# Mutating a nanobody against non-histone chromosomal protein 6

The surface this nanobody covered on non-histone chromosomal protein 6 was mostly helical. It combined aromatic and aliphatic side chains with small glycines and several charged residues.

Target sequence: MPKQASARKTKPRVERRKKDPNAPKRGLSAYMFFANDNREKVREENPGITFGQVGKMLGEKWKALSDSERRPYEEKAAADKKRYEDEKASYQAAGDDEEESS

Starting nanobody: QWQLVESGGGLVQAGGSLRLSCTASGFTISNYWMGWYRQTAGNEREWVAFIYNDGRTDYADSVKGRFTISRDNAKNTVYLQMNSLKPEDTAVYYCAALDIREPDADLYWGQGTPVTVSS

Here is the predicted structure of the unmutated complex.
Amino acid sequence: MPKQASARKTKPRVERRKKDPNAPKRGLSAYMFFANDNREKVREENPGITFGQVGKMLGEKWKALSDSERRPYEEKAAADKKRYEDEKASYQAAGDDEEESS
Amino acid sequence: QWQLVESGGGLVQAGGSLRLSCTASGFTISNYWMGWYRQTAGNEREWVAFIYNDGRTDYADSVKGRFTISRDNAKNTVYLQMNSLKPEDTAVYYCAALDIREPDADLYWGQGTPVTVSS
Repeated sequence: MPKQASARKTKPRVERRKKDPNAPKRGLSAYMFFANDNREKVREENPGITFGQVGKMLGEKWKALSDSERRPYEEKAAADKKRYEDEKASYQAAGDDEEESS
Repeated sequence: QWQLVESGGGLVQAGGSLRLSCTASGFTISNYWMGWYRQTAGNEREWVAFIYNDGRTDYADSVKGRFTISRDNAKNTVYLQMNSLKPEDTAVYYCAALDIREPDADLYWGQGTPVTVSS
């Protein structure tokens, strides 16, 4: 069983704050790019599949990819991470607000 | 603690409408696929609808055109608008969440809200 820190619940989180619609969105992981690209295909190939099963099947398909098949998604994730870091820097420079956008 | 809390269930006559809500606490739904399942006594849960983290939706054939799922990330809440209800829609409705950041994520479940559609 993971320790209490695994859930990021050490002290009250200020999760009730309103979202800033102009705040940069965090970068997607390679798996998230894969899942977004393939979720409709999985549903089309498996009529009646539940969304939990879609998630499980995508996870299995991701794990079955070769390194070469994963590389394009890893490249997208790296580019999106850079996009996020650039936008975050500009966002913080333009507004000196303390509110973190993730 | 991480919780999903459903509300809005109840008794309604066939042909009526009902709106379910599911509010998350302890986590932010923005990185989650959210959905609804339902379960009748003696049967396994069946999928009803889900909404991706980007807002796109999908539905089981039995509810298409009658049910609408939506999300409000600012309120950390997912909704299921159920129109043209039929007695066969009678079930306990469960909210579910899937963390899309990980390929091994399991579903998180709410406690369920009962819906009864009388003929």

All structures and outcomes here were computed, with a prediction rather than an experiment deciding each comparison. Each candidate was made from and compared with the parent sequence, meaning the best design so far. The first parent, the starting nanobody, could not be placed reliably on the target. Numbering runs sequentially along each chain, not by an antibody scheme, and all mutations are in the nanobody, whose binding loops are CDR1, CDR2 and CDR3.

1. The first candidate put serine in place of Glu102 and valine in place of Pro103, CDR3 residues with no established contacts. It was predicted to bind worse. Its placement was also uncertain, leaving no structural explanation.

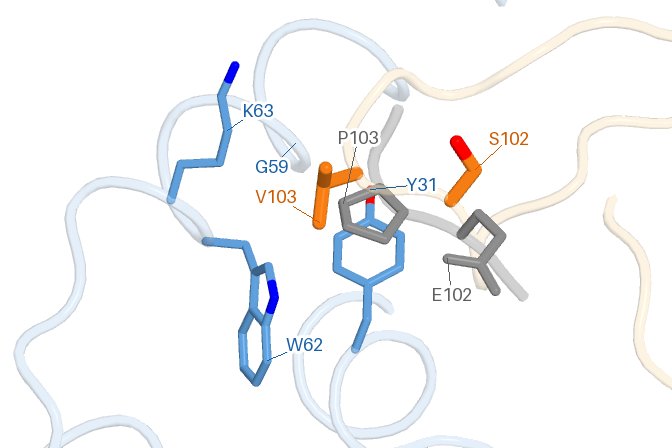
Serine for Glu102 and valine for Pro103, with old side chains gray, new ones orange, and target Tyr31, Gly59, Trp62 and Lys63 blue. In every panel, a dashed line is a polar contact in that particular model; the text counts only contacts that most of the models share.

2. Next came isoleucine in place of Phe27 in CDR1 and lysine in place of Asp104 in CDR3, where the original partners were unknown. Predicted affinity stayed about the same. Neither new residue touched the target consistently.

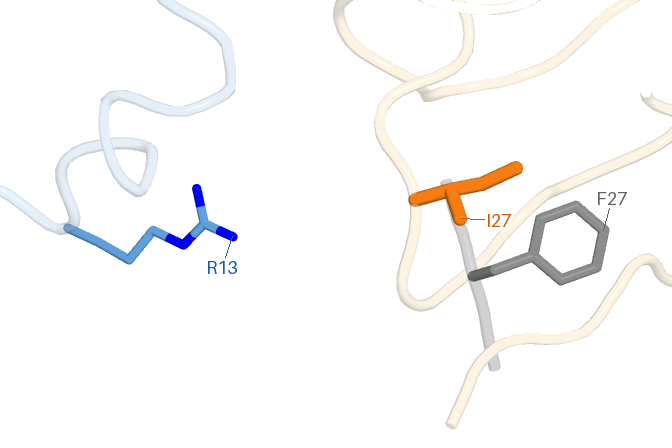
Isoleucine for Phe27, with target Arg13.

3. Methionine went in place of Ala96, at the base of CDR3 and without known contacts. This was predicted to impair binding. No dependable pose emerged to show why.

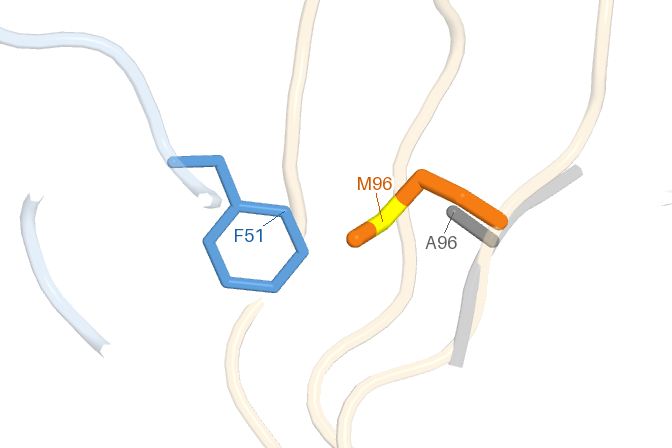
Methionine for Ala96, with target Phe51.

4. Valine in place of Pro103 was tried alone, with the proline's contacts still undefined. Predicted binding was essentially unchanged. With neither design placed reliably, this said little about the position.

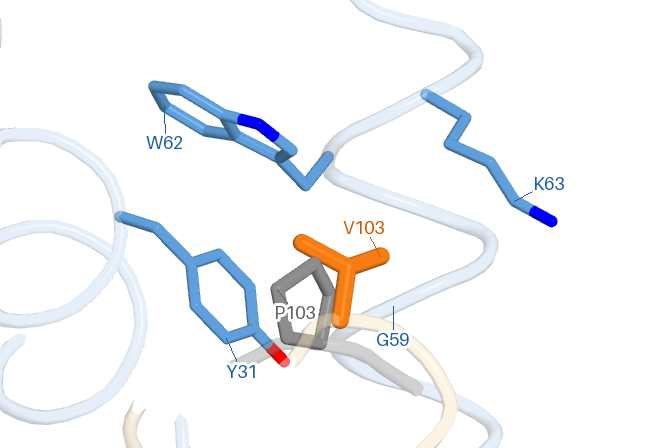
Valine for Pro103, with target Tyr31, Gly59, Trp62 and Lys63.

5. In CDR2, serine took the place of Asn53, whose partners were unknown. The mutation made little difference to predicted affinity, and the pose remained unresolved.

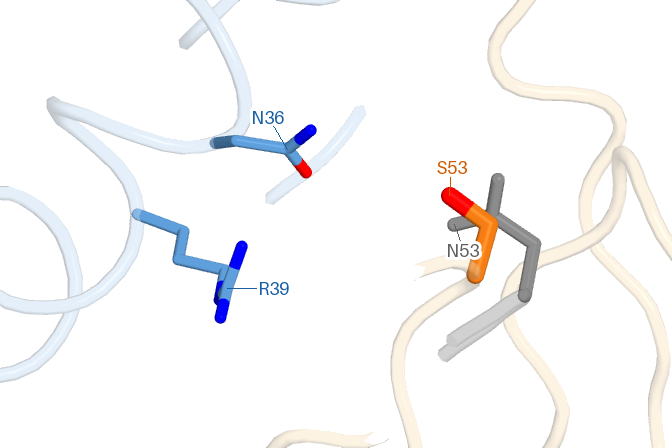
Serine for Asn53, with target Asn36 and Arg39.

6. Methionine in place of Leu98 exchanged hydrophobic side chains at a CDR3 position with undetermined contacts. The candidate was predicted to bind about as well as its parent, and it too lacked a settled position.

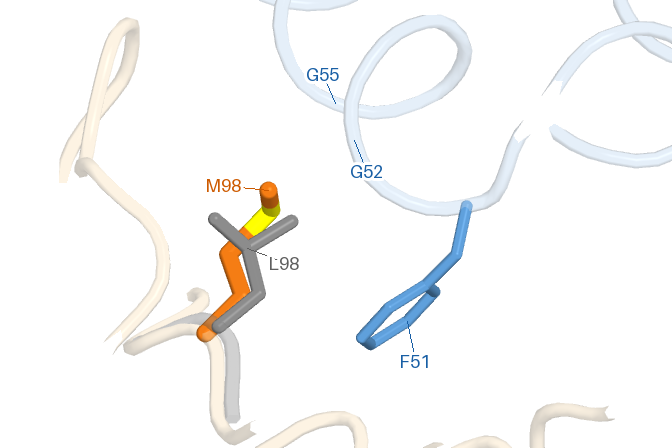
Methionine for Leu98, with target Phe51, Gly52 and Gly55.

7. Two CDR1 rings without established contacts changed together: histidine in place of Phe27 and phenylalanine in place of Tyr32. Predicted affinity increased, and this became the parent sequence. The nanobody now had a defined pose, yet neither new residue made a consistent target contact. The effect may have come indirectly through loop shape, and cannot be assigned to either mutation.

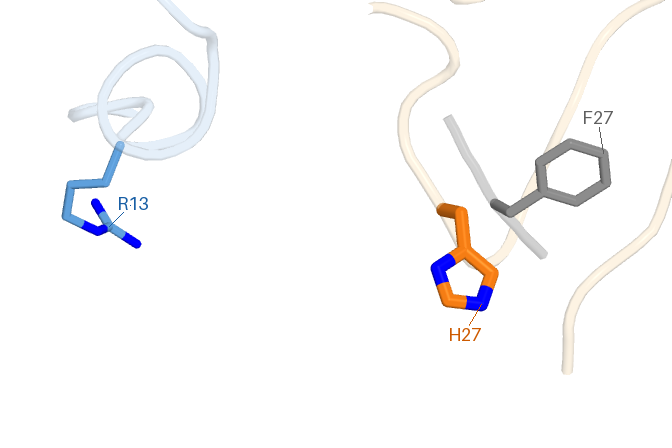
Histidine for Phe27, with target Arg13.

8. This candidate had glycine in place of Pro103 and glutamate in place of Leu107, both in CDR3. The proline had rested against target Tyr31, Gly59 and Trp62, and the leucine against target Phe51 and Gly52. Predicted affinity decreased sharply, and the pose became uncertain. A looser loop or a charge beside a nonpolar patch could each have been responsible.

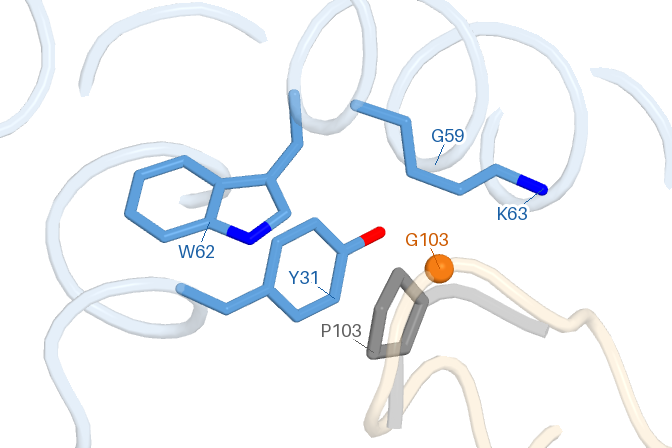
Glycine for Pro103, laid onto the parent's pose, with target Tyr31, Gly59, Trp62 and Lys63.

9. Isoleucine went in place of Arg56, a CDR2 residue that formed a salt bridge with target Glu40 while lying near positively charged target Arg39. The mutation was predicted to improve binding and was kept. Isoleucine only grazed that arginine, so relief from repulsion may have outweighed the lost salt bridge.

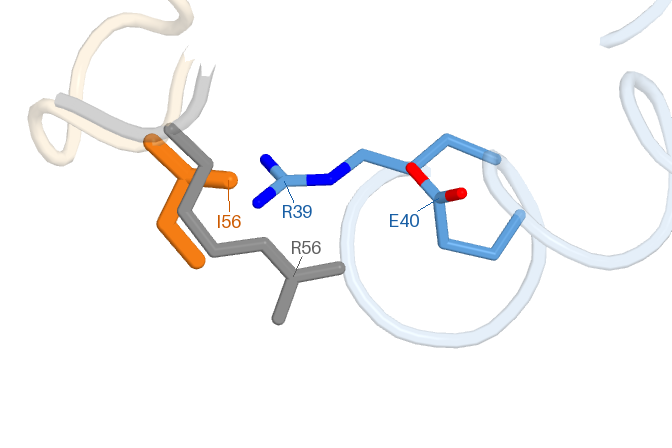
Isoleucine for Arg56, with target Arg39 and Glu40.

10. Glutamine in place of Tyr52 was paired with valine in place of Pro103. The CDR2 tyrosine had lain against target Arg39 and hydrogen-bonded to target Glu40, while the proline met target Tyr31, Gly59 and Trp62. The candidate was predicted to bind far worse. It could no longer be placed reliably, perhaps because packing by one or both rings was lost.

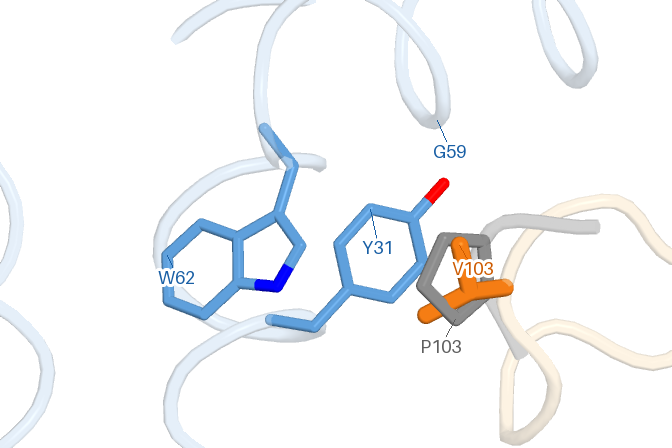
Valine for Pro103, with target Tyr31, Gly59 and Trp62.

11. Lysine in place of Tyr52, the partner of target Arg39 and Glu40, came with valine in place of Ile100, which CDR3 pressed against target Tyr31, Met32 and Ala35. Together they were predicted to impair binding severely. No clear pose remained. Lysine may have repelled the target arginine, or the shorter valine may have left a gap.

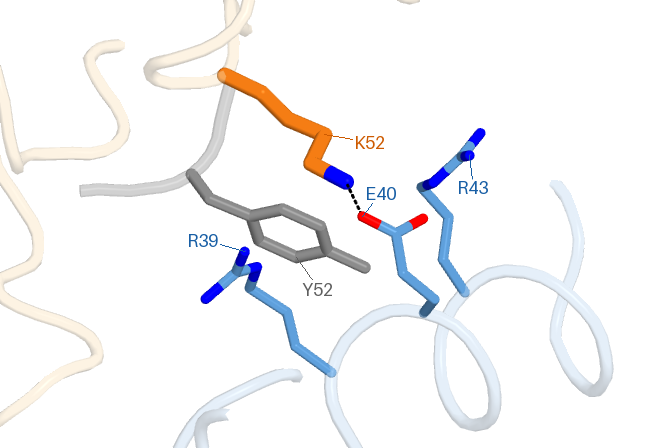
Lysine for Tyr52, with target Arg39, Glu40 and Arg43.

12. The next mutations were asparagine in place of Asp54 in CDR2 and threonine in place of Asp104 in CDR3. The aspartates had formed salt bridges with target Arg39 and Lys63, respectively. A large decrease in predicted affinity followed, along with an uncertain placement. At least one charge pair probably mattered, though neither was tested alone.

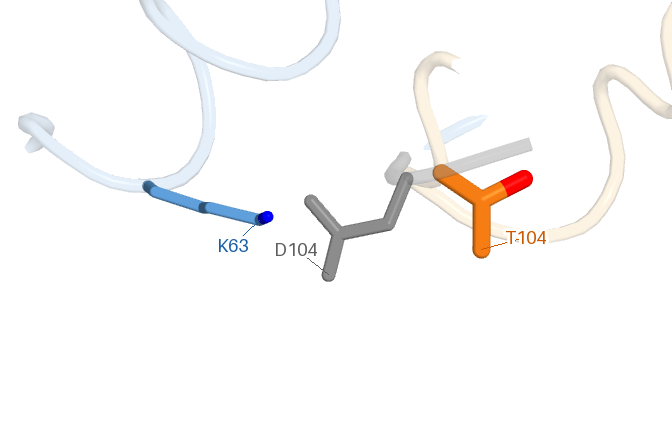
Threonine for Asp104, with target Lys63.

13. Histidine in place of Tyr52 changed only the residue touching target Arg39 and Glu40. The nanobody was predicted to bind much worse and lost its defined pose. A smaller, more polar ring apparently could not substitute for tyrosine along the arginine.

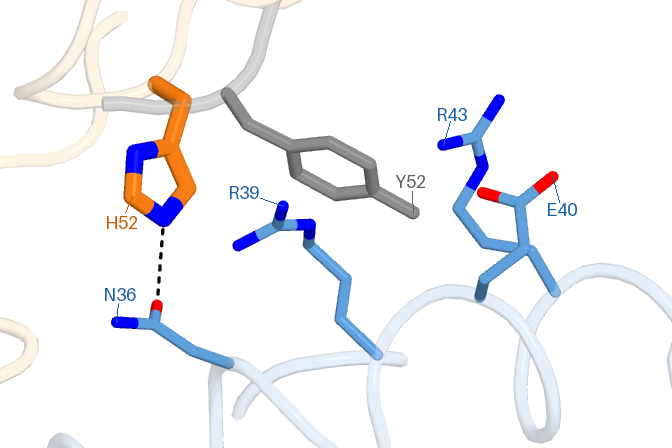
Histidine for Tyr52, with target Asn36, Arg39, Glu40 and Arg43.

14. Phenylalanine went in place of Tyr52, beside target Arg39 and Glu40, and valine in place of Pro103, beside target Tyr31, Gly59 and Trp62. Predicted affinity decreased. Valine kept the proline's partners, and phenylalanine still lay against the arginine but lacked the hydroxyl to bond with the glutamate. The loss was milder than in candidate 10, which differed only by having glutamine at 52, suggesting that a large aromatic ring helped there.

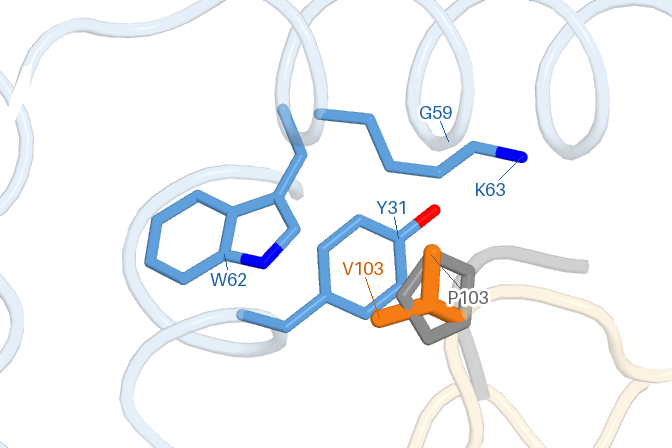
Valine for Pro103, with target Tyr31, Gly59, Trp62 and Lys63.

15. Arginine in place of Asp58 reversed the charge of a CDR2 residue that touched target Arg43 and formed a salt bridge with it. This candidate was predicted to bind better and became the parent sequence. The new arginine paired with target Glu40 while still contacting target Arg43. Its new salt bridge plausibly more than paid for the neighboring positive charge.

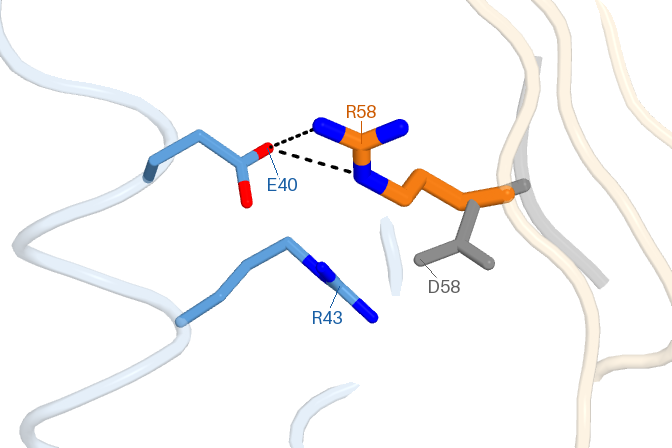
Arginine for Asp58, with target Glu40 and Arg43.

16. Phenylalanine was put in place of Pro103, which sat against target Tyr31, Gly59 and Trp62. The mutation was predicted to impair binding. The larger ring met target Tyr31, Trp62 and Lys63 but left the glycine, and nanobody Tyr37 lost its hydrogen bond to the backbone of target Gly52. The added bulk may have disturbed the wider fit.

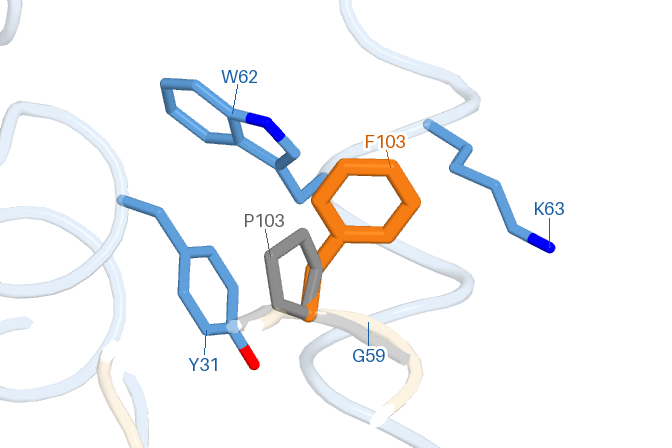
Phenylalanine for Pro103, with target Tyr31, Gly59, Trp62 and Lys63.

17. CDR3 received threonine in place of Arg101, which leaned on target Met32, and proline in place of Glu102, which brushed target Tyr31. Predicted affinity increased, and both were carried forward. Proline settled against that tyrosine, while threonine only skimmed it. The pose shifted, bringing nanobody Tyr52 and Leu98 onto target Phe51, with the leucine also reaching target Gly52. Nanobody Asn31, Trp33 and Tyr37 lost contact with target Met32, Phe51 and Thr50, respectively. A stiffer loop may have favored this arrangement, but the mutations were not separated.

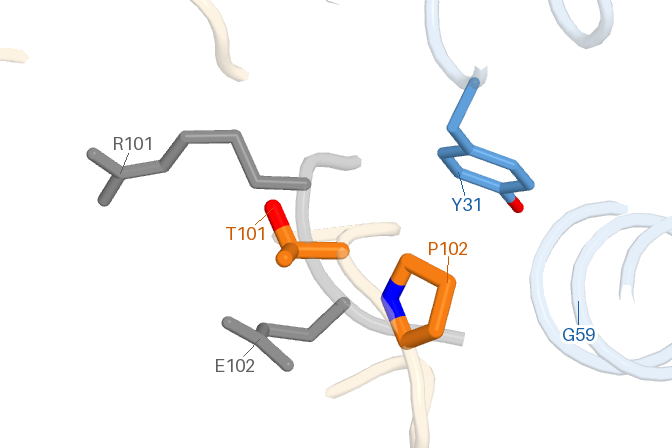
Threonine for Arg101 and proline for Glu102, with the old binder laid onto the new pose and target Tyr31 and Gly59 shown.

18. Serine went in place of both Thr101, in light contact with target Tyr31, and Pro102, in closer contact with it. The result was predicted to bind worse. Both serines merely grazed that tyrosine, with Ser101 also brushing target Ser29 and Met32. As the pose moved, target Phe51 exchanged nanobody Trp47 and Tyr52 for Trp33 and Tyr37. Nanobody Tyr52 gained a hydrogen bond to target Glu40, but the backbone of nanobody Ile100 lost one to target Tyr31. Greater flexibility may have loosened the loop's fit.

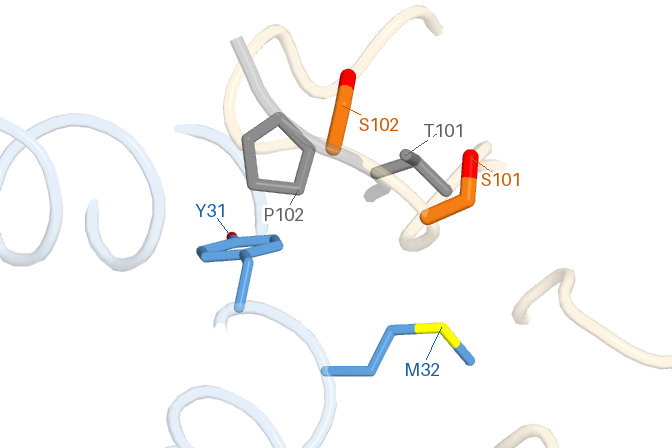
Serines for Thr101 and Pro102, with the old binder laid onto the new pose and target Tyr31 and Met32 shown.

19. Tryptophan in place of Phe50 enlarged a CDR2 ring that rested on target Phe51. Predicted affinity decreased. Tryptophan kept that contact, and nanobody Tyr52 gained a hydrogen bond to target Glu40, but nanobody Leu98 and Ile100 parted from target Phe51 and Gly55, respectively. The bigger ring may have crowded CDR3 away.

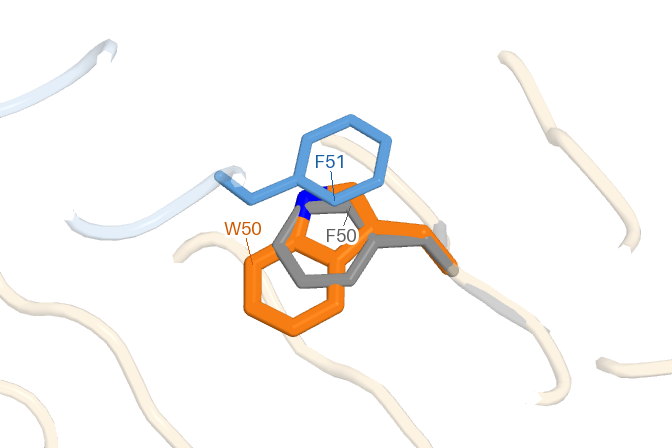
Tryptophan for Phe50, with the old binder laid onto the new pose and target Phe51 shown.

The best design was candidate 17, which carried His27, Phe32, Ile56, Arg58, Thr101 and Pro102. It was predicted to bind far better than the starting nanobody, although confidence in its modelled interface was only moderate.

Final nanobody: QWQLVESGGGLVQAGGSLRLSCTASGHTISNFWMGWYRQTAGNEREWVAFIYNDGITRYADSVKGRFTISRDNAKNTVYLQMNSLKPEDTAVYYCAALDITPPDADLYWGQGTPVTVSS

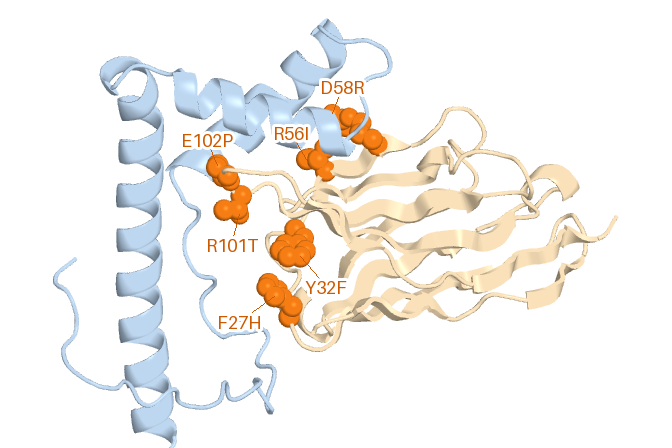
The final complex, with the target pale blue, the nanobody pale orange and side chains that differ from the start as orange spheres.

The predictions favored close nonpolar packing around two target rings. Target Phe51 was surrounded by nanobody Trp47, Phe50, Tyr52 and Leu98. Target Tyr31 met nanobody Pro102 and Ile100, the latter adding a backbone hydrogen bond. Nanobody Trp33 covered target Arg39, Val54 and Leu58, though it was never varied.

Facing the target's Arg39, Glu40 and Arg43, the favored nanobody had tyrosine at 52, uncharged isoleucine at 56 and arginine at 58. It also retained Pro103, Asp54 and Asp104, with the aspartates tested only as a pair. The predictions argued against smaller polar or charged residues at 52, extra bulk at 50 or 103, paired serines at 101 and 102, and glycine at 103 combined with glutamate at 107. Gaining a hydrogen bond did not rescue candidates that disturbed the packing around the two target rings.